The target is LolA, a bacterial carrier protein that ferries lipoproteins to the outer membrane. The site combines hydrophobic side chains from strands and helices with a leucine-rich loop and several charged residues.

Target sequence: MTYKLFAVFFAFFLASEPSLAKSSLTLERIQKTYRGMTQMEGEAEQIKTSPLLLRPLKSNVSLRFDKGLLTWQVEGQEAWQLRFDKNSKPKFINGEKTIKQIPADARDKLDRTISLVHNILTMDPKLDDDFSLSLDKNILTILPKAGKNTVFFQSIAIEFKSNIEIQSISFKTQDDETKLLFKRMKFKSS

Starting nanobody: DVQLQESGGGSVQAGGSLTLSCTASGLTFPIPAMGWYRQAPGKERELIATITSGGTADYKDSVQGRFIITRDNTGDNTKSTVTLQMNRLKPEDTAVYYCNTLDSLLNEHTWGQGTRVTVSS

Modelled complex:
Amino acid sequence: MTYKLFAVFFAFFLASEPSLAKSSLTLERIQKTYRGMTQMEGEAEQIKTSPLLLRPLKSNVSLRFDKGLLTWQVEGQEAWQLRFDKNSKPKFINGEKTIKQIPADARDKLDRTISLVHNILTMDPKLDDDFSLSLDKNILTILPKAGKNTVFFQSIAIEFKSNIEIQSISFKTQDDETKLLFKRMKFKSS
Amino acid sequence: DVQLQESGGGSVQAGGSLTLSCTASGLTFPIPAMGWYRQAPGKERELIATITSGGTADYKDSVQGRFIITRDNTGDNTKSTVTLQMNRLKPEDTAVYYCNTLDSLLNEHTWGQGTRVTVSS
């Protein structure tokens, strides 16, 4: 009796592990998964490095995606939230106030940046218009195409876990990096 | 657009004090960090003091204990003012001092025009 129970437990364990260990990432699999994403919740540590910072600046961030609405929440003493979907202008909330009057040039930069973040999280095909995507092992790199310049980011790197969950996102400019290091990430795809 | 207004430079004898001020205006988002660089003649520009929106200050060793950076985010976060109180000034503190800001979302920097400080022996 004990011999059969041990063998059944061992076989169940082996069947689970080989399936997970053999999952390899491809760009096609990542794109298909995230294009079908309907919901996401992520908790991350945001780490900023900059020549203006003598040490990295850390904060807690939550990201939520629900039916096309992206919510980016920064926690802390001066907490703020940014909400965006494809069909409405982004809303910026500072503490309890919605900021309604944004200068036109700052508005354009905000709209472009948030639209880019939304397109990256959903793997929107429009990314290919201005960016090249390459996957090396578990790191997807997103670079501006020559002559197709966004002045904000030189590169974006997404590190995936073997189960295709995001482990980190790094946004690099000339002098600075903002890295989201996920403590938890869950999503649903259709 | 973020605009910076710097003030407070000048000439002083060794052992004296000066206060530099920098006001960032036209803000849409909280600025996570503001700070001061200096560039002495023939040297590279160096960060000497920084302060976060939450009030955490950091200093380069050469100014630690002599310089004090403070920050006031007035009103509805449309302005932020940083002040650098420079005490027990030495001739090696002679430099052009630059205010700098880091944008929250875009990782863009805005630089001040520079403020000259001269410390005589």

Both chains are numbered sequentially, without an antibody numbering scheme. All structures and changes in binding were computed, not measured.

## Variant 1: E108I

The binder's Glu108, in CDR3, formed a salt bridge with LolA's Lys109. With isoleucine there, the predicted complex was less stable than the starting one. Ile108 only grazed the target's Thr113, probably a poor trade for a charge pair.

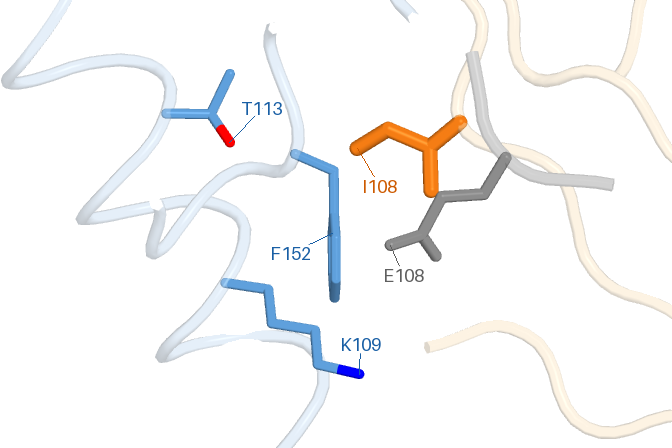
E108I near LolA's Lys109, Thr113 and Phe152, with the old side chain gray, the new one orange and target residues blue. In every panel, a dashed line is a polar contact in that particular model; a bond that most other predictions lack is treated as absent in the text.

## Variant 2: S53K

Ser53, in CDR2, lightly brushed LolA's Glu78. Lysine improved predicted binding, and this variant became the current lead. Lys53 made only faint contact with the target's Gln77, Glu78 and Asn94, though a positive charge near Glu78 may have helped.

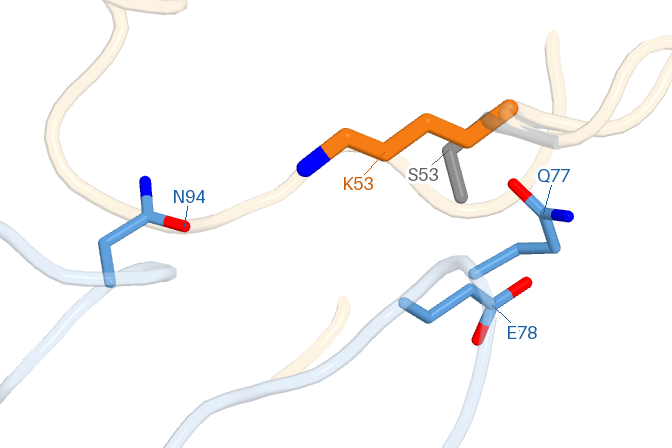
S53K beside LolA's Gln77, Glu78 and Asn94.

## Variant 3: S104D and E108F

In CDR3, Ser104 hydrogen-bonded to LolA's Trp80 and, through its backbone, to Lys48, while Glu108 paired with the target's Lys109. This variant fell far short of the current lead in predicted binding. No reliable bound arrangement emerged, so contacts could not explain the loss.

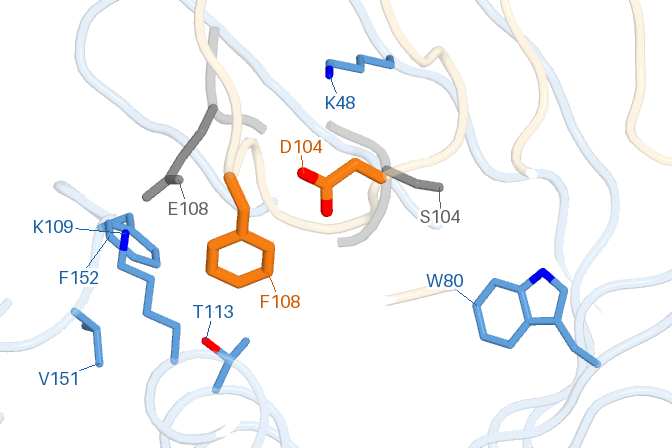
S104D and E108F with LolA's Lys48, Trp80, Lys109 and Phe152.

## Variant 4: L102F and N107F

Also in CDR3, Leu102 skimmed LolA's Ser50, Leu52, Leu53 and Asp176, while Asn107 hydrogen-bonded to the target's Lys48 and Thr178. With both changed, predicted binding was much looser. Phe102 met LolA's Lys48, and Phe107 its Phe153 and Thr173. The rings apparently did not repay the lost hydrogen bonds, which included some to the backbone of the target's Pro51 and Leu52.

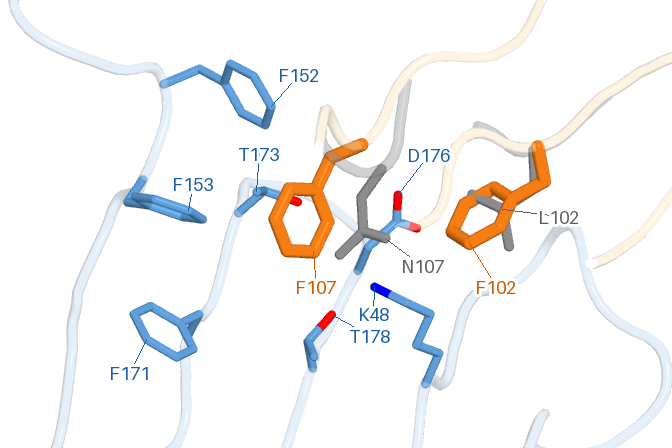
L102F and N107F among LolA's Lys48, Phe153, Thr173 and Thr178.

## Variant 5: H109R

The binder's His109, in CDR3, hydrogen-bonded to LolA's Ser50 and Asp176. Carrying arginine, the modelled complex appeared far less stable. Its geometry was too uncertain to show why, although arginine might have seemed a natural partner for aspartate.

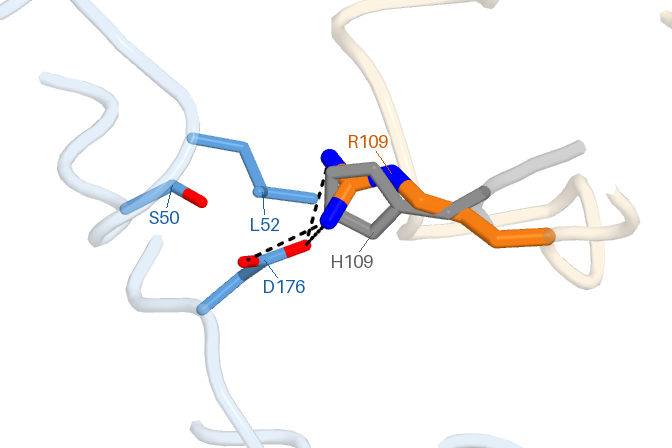
H109R beside LolA's Ser50, Leu52 and Asp176.

## Variant 6: P30L and P32L

In CDR1, Pro30 rested against LolA's Trp80, Phe92 and Asn94, and Pro32 against its Glu78. Predicted binding improved, making this the current lead, with S53K retained. Leu30 kept the aromatic contacts, Leu32 additionally reached the target's Lys48 and Leu57, and the binder's Thr52 gained a hydrogen bond to Glu78. Longer hydrophobic side chains and a freer backbone may both have helped, though neither change was tested alone.

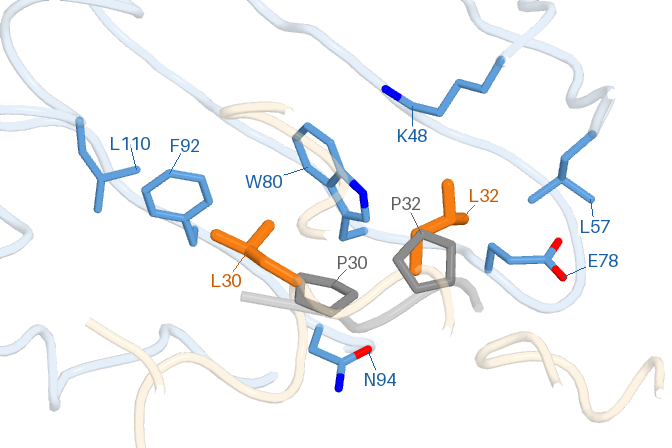
P30L and P32L against LolA's Lys48, Leu57, Glu78, Trp80 and Phe92.

## Variant 7: L102F and H109R

The binder's Leu102 now lay against LolA's Leu53, and His109 still bonded to the target's Ser50 and Asp176. The variant underperformed the current lead in predicted binding. Phe102 spread over LolA's Ser50, Leu52, Leu53 and Leu57, and Arg109 formed a salt bridge with Asp176. Losing the Ser50 hydrogen bond and several CDR1 contacts may have outweighed those gains.

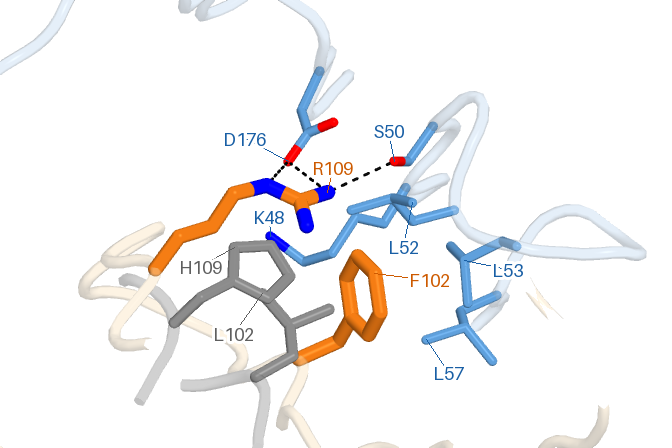
L102F and H109R near LolA's Ser50, Leu52, Leu53, Leu57 and Asp176.

## Variant 8: N107L and H109S

Together, the binder's Asn107 and His109 hydrogen-bonded to LolA's Lys48, Ser50, Asp176 and Thr178. After both changes, the nanobody was expected to bind far more loosely. Ser109 kept a bond to Asp176, but Leu107 lay against the target's Lys109, Thr113 and Phe152. Dismantling most of this polar network was the likely cost.

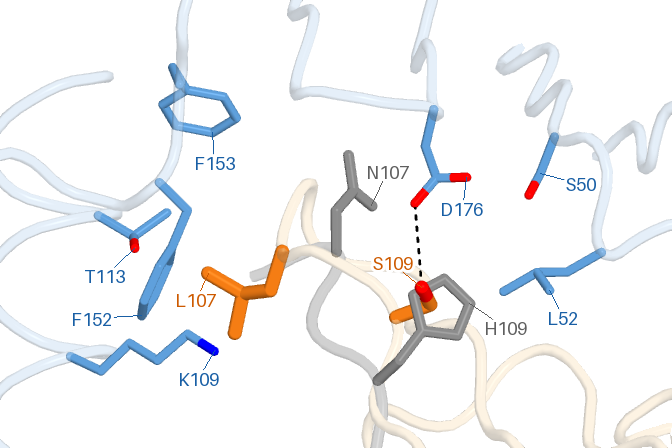
N107L and H109S with LolA's Ser50, Lys109, Thr113, Phe152 and Asp176.

## Variant 9: L102I and N107G

The binder's Leu102 contacted LolA's Leu53, and Asn107 bridged the target's Lys48 and Thr178. With this pair of changes, the predicted complex was much less stable. Ile102 kept Leu53 and added LolA's Leu57, but Gly107 made no lasting contact. The missing amide was a plausible cause, although CDR1 contacts shifted too.

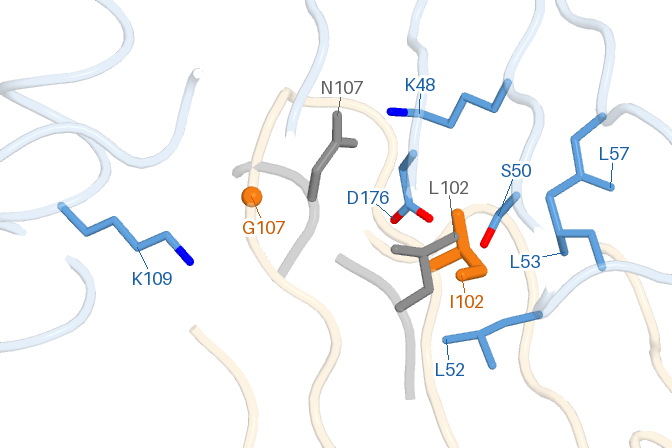
L102I and N107G near LolA's Lys48, Leu53, Leu57 and Asp176.

## Variant 10: L32W

Leu32, in CDR1, sat among LolA's Lys48, Leu57 and Glu78. Tryptophan worsened predicted binding sharply. It lay against the target's Gln46, Leu57 and Ser59, while the binder's Ala33 and Thr50 lost their hold on LolA's Leu52. The ring was probably too bulky to preserve the surrounding fit.

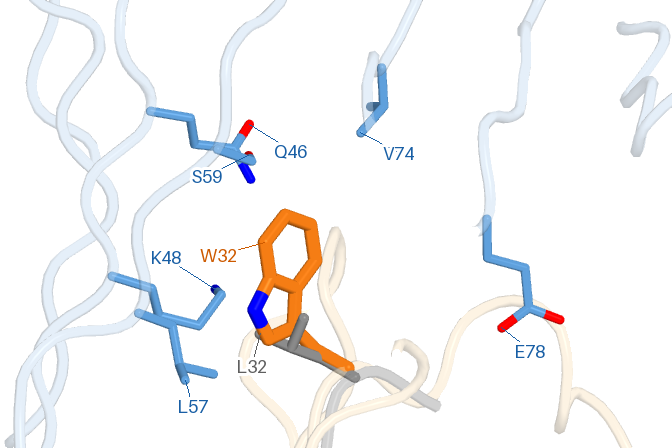
L32W among LolA's Gln46, Lys48, Leu57, Ser59 and Glu78.

## Variant 11: T50V

Thr50, in CDR2, hydrogen-bonded to the backbone of LolA's Leu52 and touched its Leu54. The valine variant roughly matched the current lead in predicted binding and was not kept. Val50 nestled against both leucines, suggesting that a similarly sized hydrophobic group could make up for the hydrogen bond.

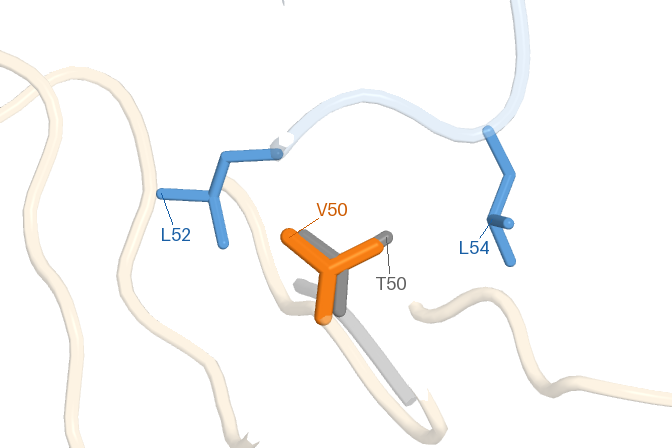
T50V against LolA's Leu52 and Leu54.

## Variant 12: L102F

Here the binder's Leu102, which leaned on LolA's Leu53, changed alone. Predicted binding was far looser. Phe102 touched the target's Ser50, Leu52 and Asp176 instead, and the binder's Leu105 lost LolA's Ile114. The ring may have unsettled CDR3. The drop was milder when H109R accompanied it, so these effects did not simply add.

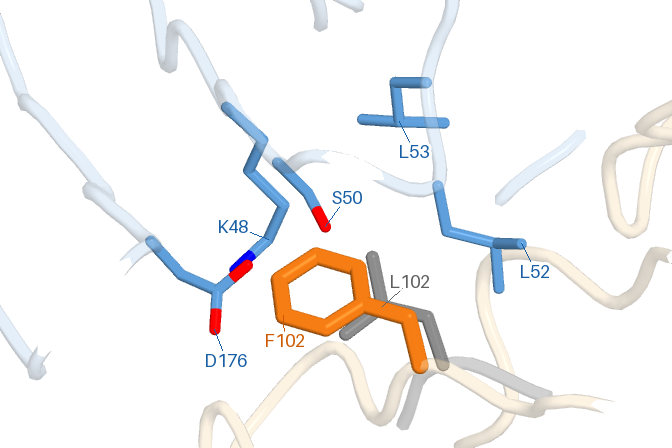
L102F beside LolA's Ser50, Leu52, Leu53 and Asp176.

## Variant 13: G35E and N107Q

Gly35, in CDR1, was just within reach of LolA's Leu52, and Asn107 bonded to the target's Lys48 and Thr178. Carrying both changes, the modelled complex appeared far less stable. With no dependable bound structure, the cause stayed open: a charge near leucine, a longer amide, or both.

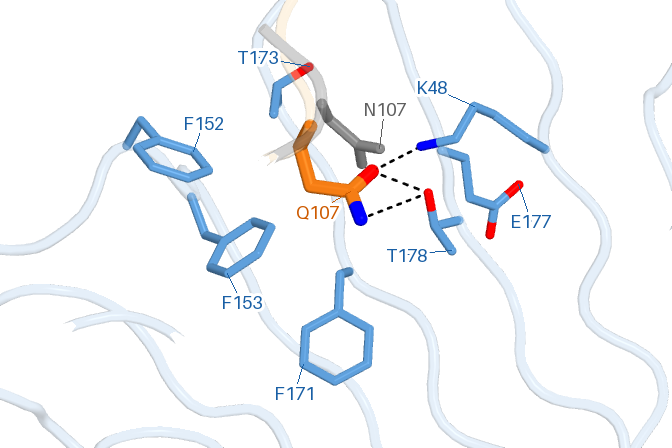
N107Q near LolA's Lys48, Phe153, Thr173 and Thr178.

## Variant 14: G54E and L105P

The backbone of Gly54, in CDR2, hydrogen-bonded to LolA's Glu78, while Leu105, in CDR3, touched the target's Phe92 and Ile114. Predicted binding worsened. Glu54 found no stable partner, and Pro105 met LolA's Trp72 and Trp80, with a backbone bond to Lys48. The binder's Leu32 and Thr52 also lost Glu78, perhaps because the new acid repelled it.

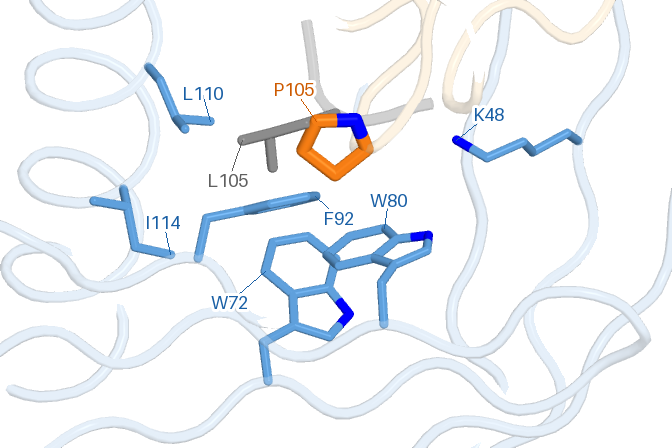
L105P among LolA's Lys48, Trp72, Trp80, Phe92 and Ile114.

## Variant 15: T50I and E108P

The binder's Thr50 held LolA's Leu52 and Leu54, and Glu108 paired with the target's Lys109. This variant trailed the current lead badly in predicted binding. Ile50 barely reached LolA's Leu53 and Leu54, and Pro108 lay against its Phe152. The lost salt bridge probably mattered, as with E108I, but the looser fit at position 50 could also have contributed.

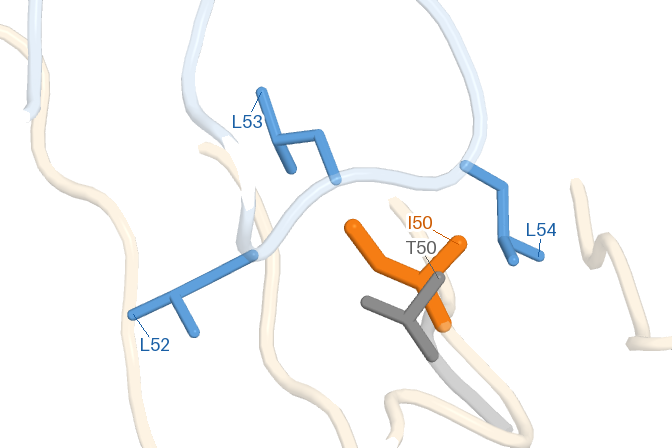
T50I near LolA's Leu52, Leu53 and Leu54.

## Variant 16: D58N and S104K

Asp58, in CDR2, touched LolA's Leu54 and formed a salt bridge with its Arg55, while Ser104 hydrogen-bonded to the target's Lys48 and Trp80. The variant was predicted to bind more tightly and became the current lead. Asn58 kept only the Leu54 contact, and Lys104 lay against Trp80, a pairing that can suit lysine's long chain and charge. The whole nanobody shifted, bringing its Leu32, Leu47 and Thr50 against LolA's Leu53, Pro51 and Leu52, respectively. That repositioning may explain the gain, which could not be assigned to either change.

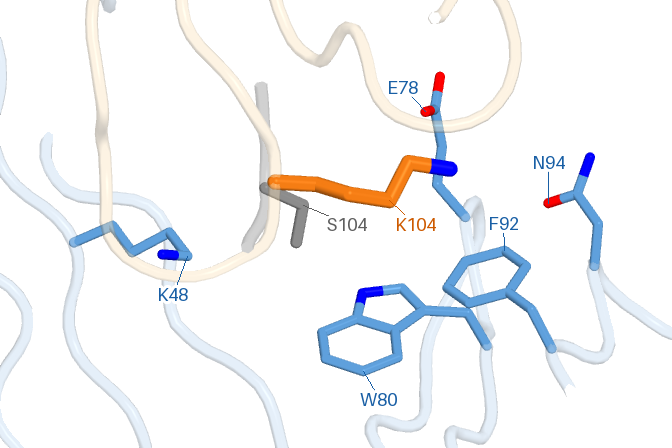
S104K near LolA's Lys48, Glu78, Trp80, Phe92 and Asn94.

## What the predictions favor

The best design carried P30L, P32L, S53K, D58N and S104K. It was predicted to bind far better than the starting nanobody, with a confidently modelled interface.

Final sequence: DVQLQESGGGSVQAGGSLTLSCTASGLTFLILAMGWYRQAPGKERELIATITKGGTANYKDSVQGRFIITRDNTGDNTKSTVTLQMNRLKPEDTAVYYCNTLDKLLNEHTWGQGTRVTVSS

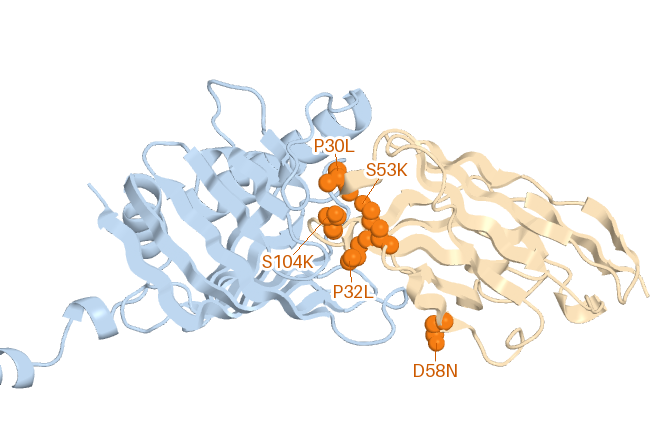
The final complex, with LolA pale blue, the nanobody pale orange and changed side chains as orange spheres.

The predictions favor broad hydrophobic coverage. In the final model, the binder's Phe29 and Leu30 covered LolA's Phe92 and Leu110, Leu105 met its Trp80 and Leu110, and Leu106 sat among its Trp72, Phe152, Phe153 and Phe171. The binder's Leu32, Ala33, Tyr37, Leu47, Thr50 and Leu102 gathered around the target's Pro51–Leu53 stretch. Leucine suited binder positions 32 and 102, and either threonine or valine suited 50.

They also favor well-matched polar groups: Asn107 and His109 for LolA's Lys48 and Asp176, and Glu108, joined by Asp103, for its Lys109. Lysine suited binder position 53, near the target's Glu78, while Lys104 and Asn58 were supported only as a pair.

They disfavor tryptophan at binder position 32, phenylalanine at 102 and hydrophobic replacements for Glu108. Every variant that replaced the binder's Asn107 or His109 also lost predicted binding, although Asn107 was never changed alone.